Designing a minibinder against tetratricopeptide repeat protein 32

A tyrosine closed the target chain, its aromatic ring carried on a short loop beyond the last helix. The target was tetratricopeptide repeat protein 32 from jawed vertebrates, possibly a single domain of it.

Target sequence: MEDENSQLLDSAHSEFNKRNFDQAEDLYTKLISSCLQSRDCEPCKLATAYNNRGQIKYFRVDFYEAMEDYTSAIKTDCQFSVPFYNRGLIRYRLGFFEDAKSDFQQALKLDADFEDAKVSLQQTLLDQQEKINRGY

Starting minibinder, 81 residues: ISEEEIRRMFERALEIIEEKEEEVEEGLEEIDEEEDGDSEEAELRRAVLRLDLAAYYSRFVAEIIGIFVFNLAFLLAAANQ

Here is the predicted structure of the unmutated complex.
Amino acid sequence: MEDENSQLLDSAHSEFNKRNFDQAEDLYTKLISSCLQSRDCEPCKLATAYNNRGQIKYFRVDFYEAMEDYTSAIKTDCQFSVPFYNRGLIRYRLGFFEDAKSDFQQALKLDADFEDAKVSLQQTLLDQQEKINRGY
Amino acid sequence: ISEEEIRRMFERALEIIEEKEEEVEEGLEEIDEEEDGDSEEAELRRAVLRLDLAAYYSRFVAEIIGIFVFNLAFLLAAANQ
């Protein structure tokens, strides 16, 4: 059971790295379903599966569905910085600057060397200030 | 990765843009319905909403172009198989 979930995760990662996103999504979904049913999974593996499935949905422009998976990754392992950054990116692009700022700040709190989150936070603050300068 | 999948990606992006357009249209209609809806302050508020929409287009289009370029590289790789 542990070996089966580890093999599913390894296979999903392999397909994801090959950019076989349909196959990777199926495998991450099988892993997630298995973990939820058995309740016998390491939180880091389950959170990774959620995050990576969210990234696949992001590349399809399924932004709200991607955010649901990133949120599930955060709930599963709140010490995992990457899904905060990924959710923040979508929130920034949709114009939810306060929510994006909060996500980028949390990613940096968990990993102070997260350069992409630093850059994205700076851009969010600039765009938010520009919106205020326009009068709202 | 197929041509149909890329078309559906643009359709999803258009839906998200249309939601923002509708939000701005509703804001403009709310200003029109106010008793002071022809005031100088109301016109400034309309201008702010329109500028917000313009900034939204610029930010969102840049993200969509990036996703499209990413998927175009994947599509070309698949076509060579």
């Amino acid at each position: 059971m542990e070996d089966e979930n580890s093999q599913l995760l390894d296979s999903a990662h392999s397909e994801f790295n090959k950019r076989n996103f349909d196959q990777a999504e199926d495998l991450y979904t099988k892993l997630i379903s298995s973990c939820l049913q058995s309740r016998d999974c390491e939180p880091c593996k389950l959170a990774t599966a959620y995050n990576n499935r969210g990234q696949i949905k992001y590349f399809r422009v399924d932004f709200y569905e991607a955010m649901e998976d990133y949120t599930s990754a955060i709930k599963t392992d709140c010490q995992f910085s990457v899904p905060f950054y990924n959710r923040g990116l979508i929130r920034y692009r949709l114009g939810f600057f306060e929510d994006a700022k909060s996500d980028f700040q949390q990613a940096l709190k968990l990993d102070a060397d997260f350069e992409d989150a630093k850059v994205s936070l700076q851009q969010t603050l600039l765009d938010q200030q520009e919106k205020i300068n326009r009068g709202y | 990765i197929s041509e149909e999948e890329i078309r559906r990606m643009f359709e999803r992006a258009l839906e998200i843009i249309e939601e923002k357009e509708e939000e701005v249209e509703e804001g403009l209609e709310e200003i029109d319905e106010e008793e002071d809806g022809d005031s100088e302050e109301a016109e400034l508020r309309r201008a702010v909403l329109r500028l917000d929409l313009a900034a939204y287009y610029s930010r969102f289009v840049a993200e969509i172009i990036g996703i499209f370029v990413f998927n175009l590289a994947f599509l070309l790789a698949a076509a060579n198989q």

Binding was never measured; every structure and outcome here was a computed prediction. Each trial made substitutions in the incumbent, the best binder so far. Binder positions up to 18 mentioned here lay in helix 1, and those from 48 onward in helix 2.

1. M9L/R59K/E63D made conservative changes in both helices. The starting design had no reliable placement on the target, so the old contacts were unknown. Predicted binding got worse. The variant could not be placed either, leaving the loss unexplained.

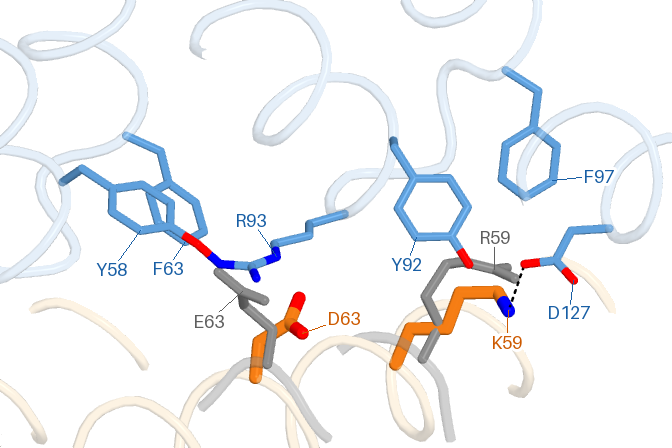
R59K/E63D, with old side chains in gray, new ones in orange, and target Tyr58, Phe63, Tyr92 and Arg93 among the residues in blue. The close-ups each come from a single predicted structure, whose polar contacts are dashed; the text follows the consensus of the predictions, so the two can differ.

2. E63L/N71M replaced two polar residues of helix 2, their partners unknown, with hydrophobic ones. Relative to the incumbent, this made a poorer predicted binder. No dependable pose emerged, and neither substitution could be blamed alone.

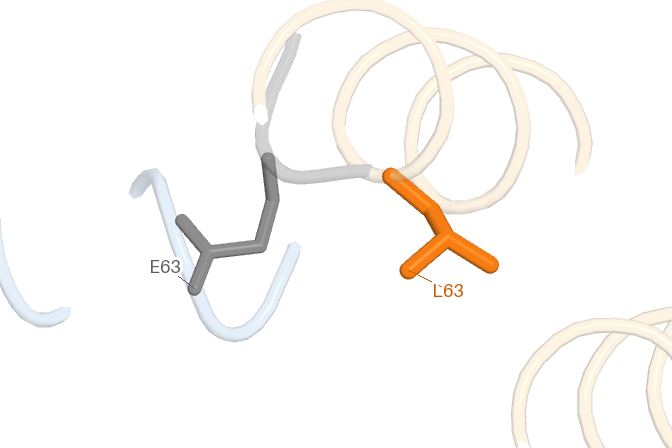
E63L, with the old binder laid onto the new pose and no target residue close enough to draw.

3. V48L/L51I/F74D reshaped two aliphatic side chains and exchanged a ring for an acid, all at positions without assignable contacts. Against the incumbent, modelled binding was weaker. The complex remained too uncertain to suggest why.

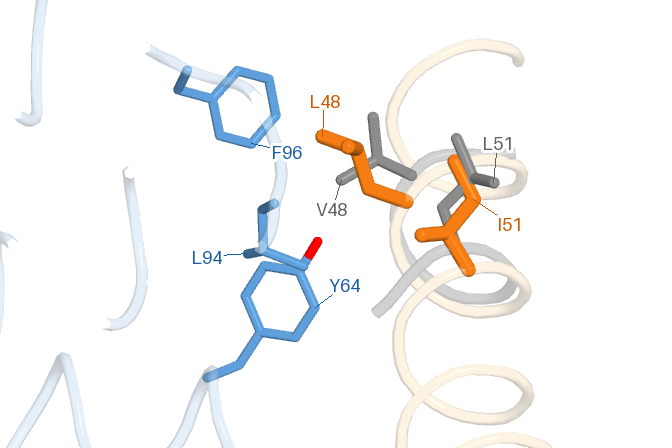
V48L/L51I near target Tyr64, Leu94 and Phe96, with the old binder laid onto the new pose.

4. R59A removed a long, positive side chain whose partners were undefined. It was expected to weaken binding. As a lone substitution, it suggested that the arginine was useful, though no trustworthy pose showed how.

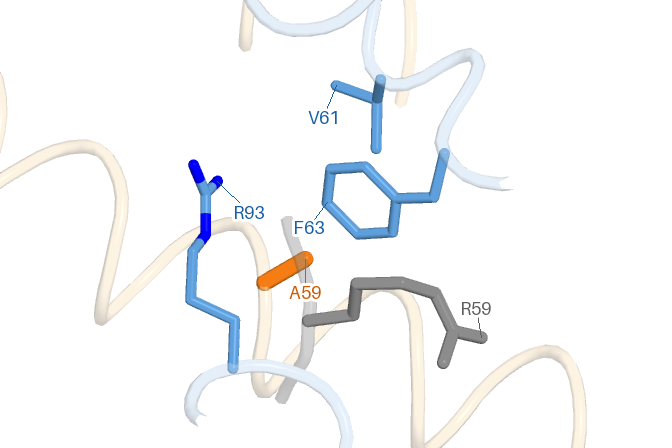
R59A near target Val61, Phe63 and Arg93, with the old binder laid onto the new pose.

5. A55Y/E63D/F74W introduced two large aromatics and shortened an acid, again with no known contacts beforehand. Computed binding deteriorated. The variant's placement was too doubtful to explain this, and the starting design stayed the incumbent.

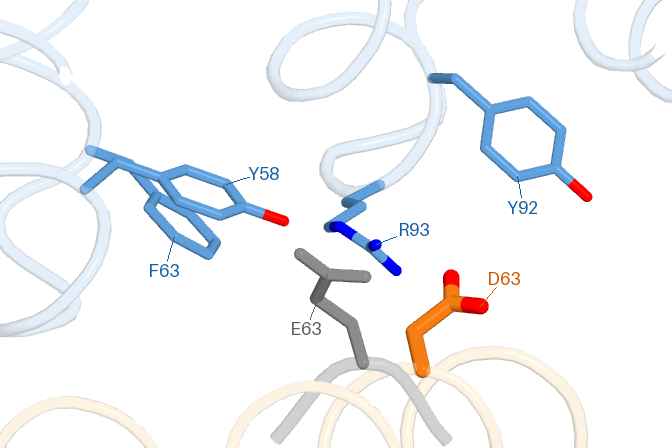
E63D with target Tyr58, Phe63, Tyr92 and Arg93.

6. V48A trimmed a branched side chain with no established partner. The prediction was favorable, and the variant became the incumbent. The binder now had a credible pose, with its Ala48 grazing target Arg134 and Gly135. Alanine suits a helix better than valine and may also have left more room for the target's tail.

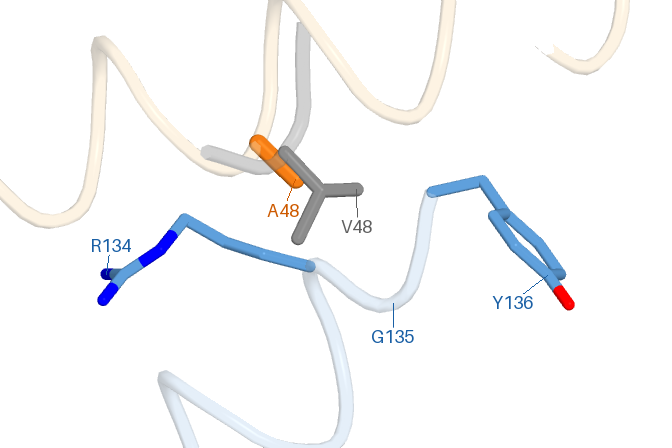
V48A with target Arg134, Gly135 and Tyr136.

7. R59Q/L75F changed binder Arg59, which hydrogen-bonded to the backbone of target Tyr92 and lay against target Tyr92 and Phe97, and binder Leu75, which had no lasting contact. Predicted binding got far worse. The defined pose disappeared. Glutamine probably lacked arginine's reach and charge, consistent with trial 4, although L75F may have contributed.

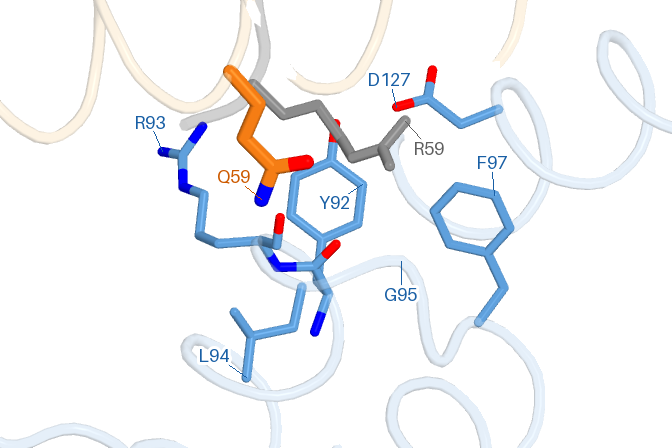
R59Q near target Tyr92, Arg93, Phe97 and Asp127, with the variant laid onto the earlier pose.

8. L51A/Y56F altered binder Leu51, which rested on target Arg134, and binder Tyr56, which rested on target Leu94. The pair made a better predicted binder and was carried forward. Binder Ala51, Asp52 and Ala55 now all met target Tyr136, although Asp52 gave up a salt bridge to target Arg134. Binder Phe56 only brushed target Arg93 and Leu94. The smaller residue at 51 plausibly cleared a shelf for the terminal tyrosine, but neither substitution was tested alone.

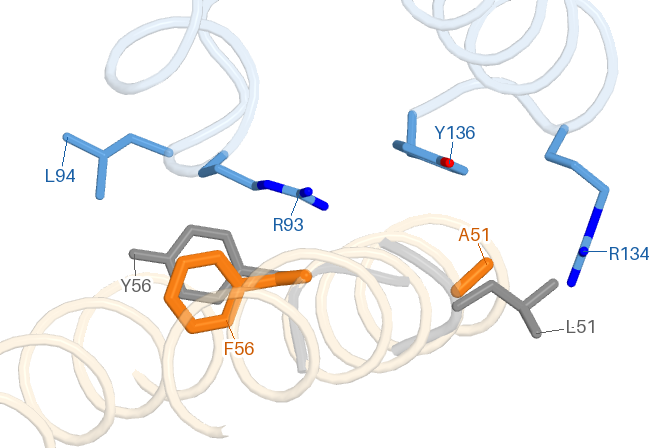
L51A/Y56F with target Arg93, Leu94, Arg134 and Tyr136.

9. F56K/F60I removed two binder rings: Phe56, lightly touching target Arg93 and Leu94, and Phe60, seated against target Phe63 and Leu94. Modelled binding was much weaker than the incumbent's. No reliable pose survived. A new charge and a smaller, branched side chain may both have matched this largely hydrophobic patch poorly.

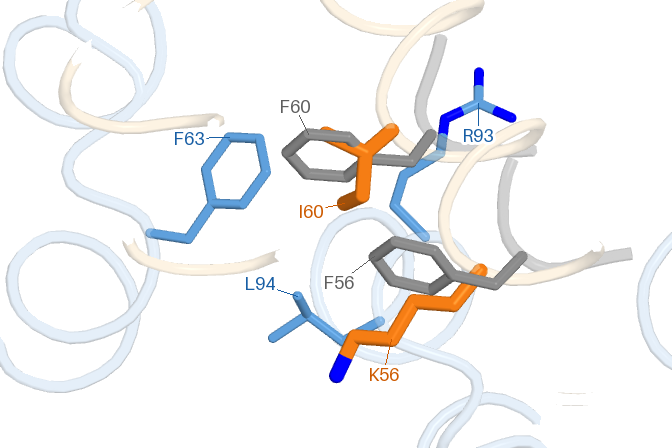
F56K/F60I with target Phe63, Arg93 and Leu94.

10. D52G deleted a side chain that leaned on target Tyr136. It was expected to leave binding about as it was, and was not adopted. Binder Gly52 scarcely reached the tyrosine, while binder Phe56 settled against target Leu94. Either the aspartate contributed little or the new packing offset its loss.

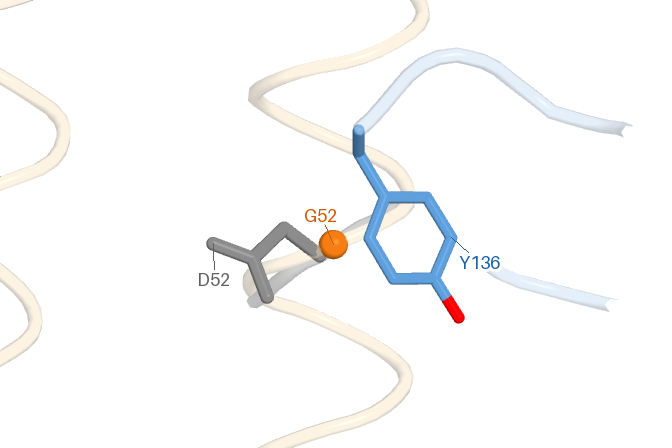
D52G with target Tyr136.

11. R12Y/F74Q replaced binder Arg12, which touched target Val61 and formed a salt bridge with target Asp62, and binder Phe74, which lay on target Arg19. Computed binding deteriorated sharply. The binder could no longer be placed with confidence. Loss of the charge pair was a likely cause, though lost hydrophobic packing at 74 could also have mattered.

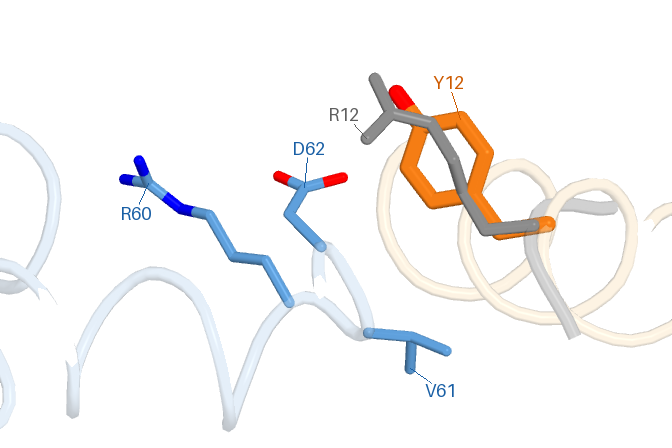
R12Y near target Arg60, Val61 and Asp62, with the variant laid onto the earlier pose.

12. A13S/E63D changed binder Ala13, which grazed target Val61, and binder Glu63, which packed against target Tyr58 and Arg93, with a hydrogen bond to the first and a salt bridge to the second. The prediction was unfavorable. Both new residues kept the same interactions, so the contacts did not explain the decline.

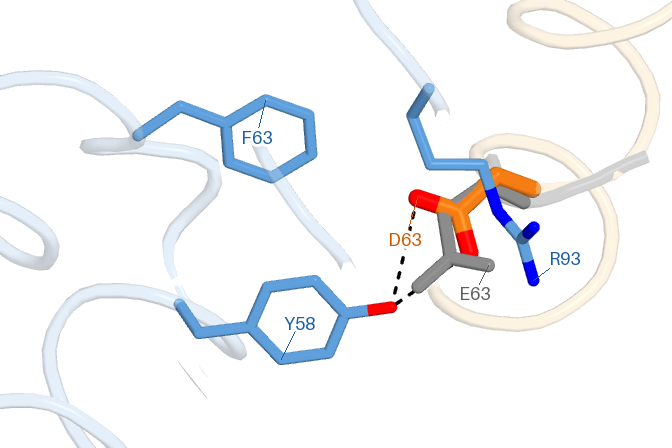
E63D with target Tyr58, Phe63 and Arg93.

13. A13Q put a longer, polar side chain where alanine just reached target Val61. Here predicted binding got much worse. The pose became uncertain, suggesting that there was little room for glutamine. A faint contact can belong to a residue that fits because it is small.

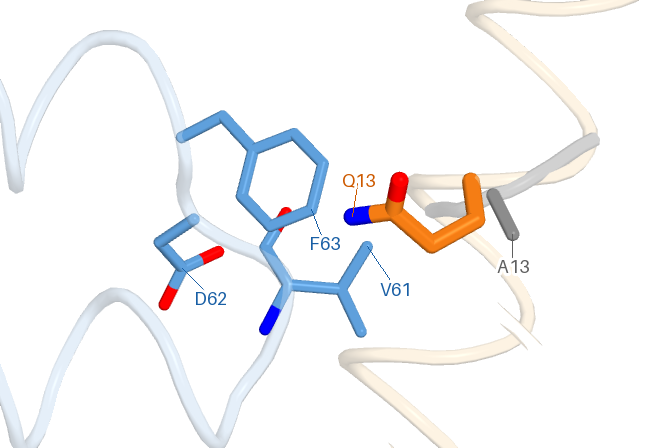
A13Q near target Val61, Asp62 and Phe63, with the variant laid onto the earlier pose.

14. A51M/R59K enlarged binder Ala51, beside target Tyr136, and replaced binder Arg59, which engaged target Tyr92 and Phe97. The result was a far poorer predicted binder. Binder Met51 contacted target Arg134 and Tyr136, but binder Asp52 and Ala55 lost that tyrosine. Binder Lys59 lay against target Tyr92 and Arg93 without the former backbone hydrogen bond or Phe97 contact. New salt bridges, from binder Lys59 to target Asp127 and binder Asp52 to target Lys131, apparently could not compensate.

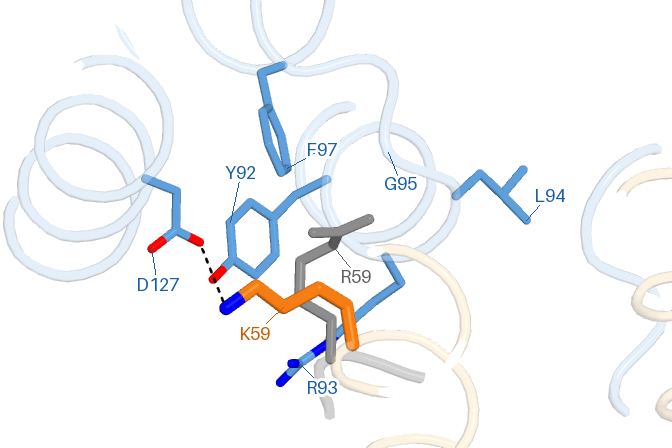
R59K with target Tyr92, Arg93, Phe97 and Asp127.

15. A13V/F60Q altered binder Ala13, at the edge of target Val61, and binder Phe60, which covered target Phe63 and Leu94. Compared with the incumbent, modelled binding was weaker. Binder Val13 pressed on target Val61, and binder Gln60 traded the ring's packing for hydrogen bonds to target Arg93. Binder Met9 lost target Arg60 and Val61, and binder Glu63 lost its packing with target Tyr58. The polar bonds seemed a poor exchange for those contacts.

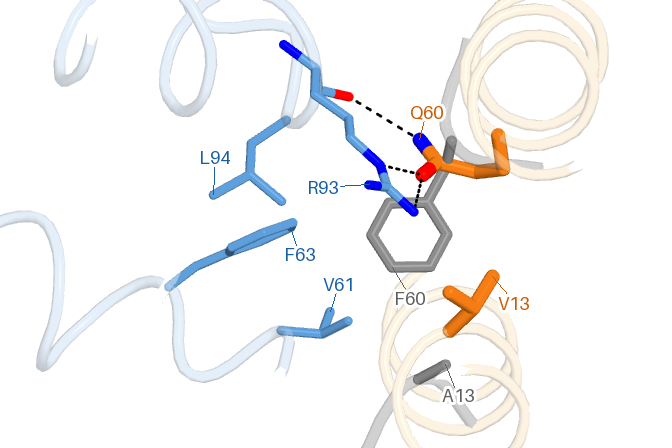
A13V/F60Q with target Val61, Phe63, Arg93 and Leu94.

16. A51R/F56W/I64S changed binder Ala51, against target Tyr136; binder Phe56, skimming target Arg93 and Leu94; and binder Ile64, against target Val61 and Phe63. It was expected to weaken binding greatly. No convincing pose remained. Crowding at 51 or 56 and lost hydrophobic contact at 64 were all plausible causes.

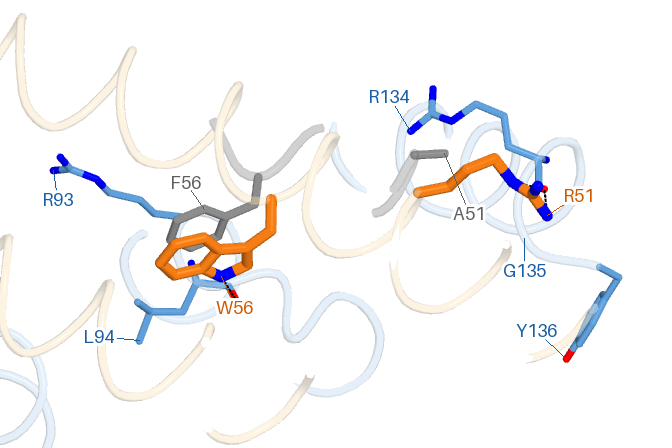
A51R/F56W with target Arg93, Leu94, Arg134 and Tyr136.

17. R12E/A55F reversed the charge paired with target Asp62 and enlarged an alanine supporting target Tyr136. Computed binding deteriorated severely. Binder Glu12 still touched target Val61 but lost the salt bridge. Binder Phe55 reached target Phe97, Asp127, Glu130 and Lys131, yet neither it nor binder Asp52 held target Tyr136, and binder Ile16 left target Phe63. Charge repulsion, disturbance of the target's tail, or both probably outweighed the added packing.

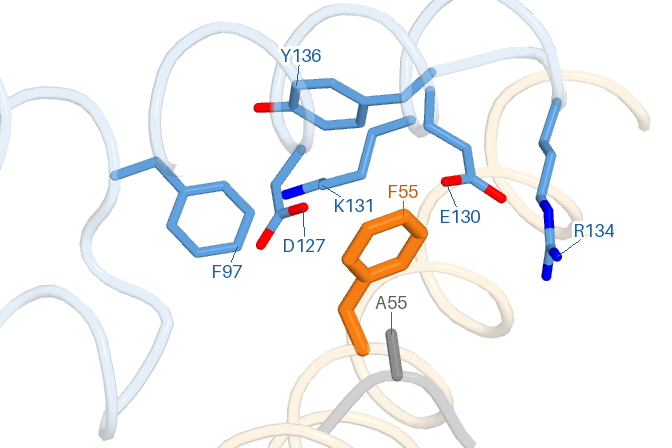
A55F with target Phe97, Asp127, Glu130, Lys131 and Tyr136.

18. E63L/F74L replaced binder Glu63, with its hydrogen bond to target Tyr58 and salt bridge to target Arg93, and binder Phe74, resting on target Arg19. The prediction was favorable, and both substitutions were kept. Binder Leu63 nestled against target Tyr58, Arg93 and now Phe63, binder Leu74 retained target Arg19, and binder Arg12 gained a hydrogen bond to the backbone of target Arg60. Leucine may have suited the aromatic surroundings of position 63 better than an acid. However, E63L had also appeared in the losing trial 2, with a different companion and parent design, so it could not be credited alone.

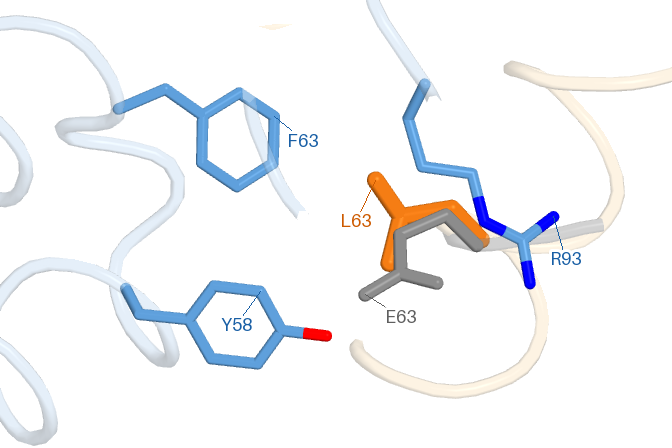
E63L with target Tyr58, Phe63 and Arg93.

19. E18R/A62P/A77E changed binder Glu18 and Ala77, neither in sustained contact with the target, and binder Ala62, which brushed target Arg93. This made a better predicted binder, which became the incumbent. Binder Pro62 touched just as lightly, the other two still had no steady partner, and binder Leu74 gained target Phe21. The contacts explained little. Proline usually strains a helix, and a small shift of helix 2 was only a possibility.

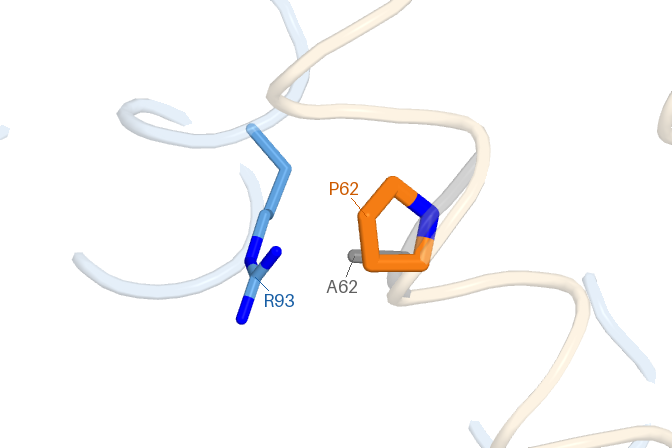
A62P with target Arg93.

The best design overall came from trial 19 and carried E18R/V48A/L51A/Y56F/A62P/E63L/F74L/A77E. It was predicted to bind far better than the start, with a confidently modelled interface.

Final sequence: ISEEEIRRMFERALEIIREKEEEVEEGLEEIDEEEDGDSEEAELRRAALRADLAAFYSRFVPLIIGIFVFNLALLLEAANQ

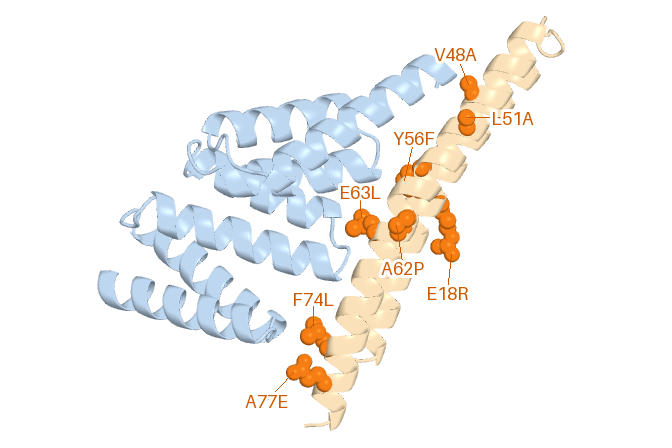
The final complex, with the target in pale blue, the binder in pale orange, and side chains that differ from the start as orange spheres.

The predictions favored a hydrophobic face on binder helix 2. Binder Phe60, Leu63, Ile64 and Ile67, joined by Ile16 from helix 1, surrounded target Phe63 and together reached target Tyr58, Phe59, Val61 and Leu94. Binder Phe70 and Leu74 extended this face to target Arg19 and Phe21, while binder Asn71 hydrogen-bonded to the backbone of target Phe59.

They also favored two binder arginines: Arg12, paired with target Asp62 and bonded to the backbone of target Arg60, and Arg59, lying against target Tyr92 and Phe97 and bonded to the former's backbone. Near target Tyr136, they preferred small side chains, with alanines at binder positions 48, 51 and 55; position 52 accepted aspartate or glycine.

The modelled results argued against enlarging binder Ala13 or replacing binder Arg59. Less certainly, because the substitutions came in groups, they disfavored bulk at binder positions 51 and 55, polar residues at 60, 64 and 74, and loss of Arg12. New hydrogen bonds and salt bridges did not improve predicted binding in the variants that gave up established packing.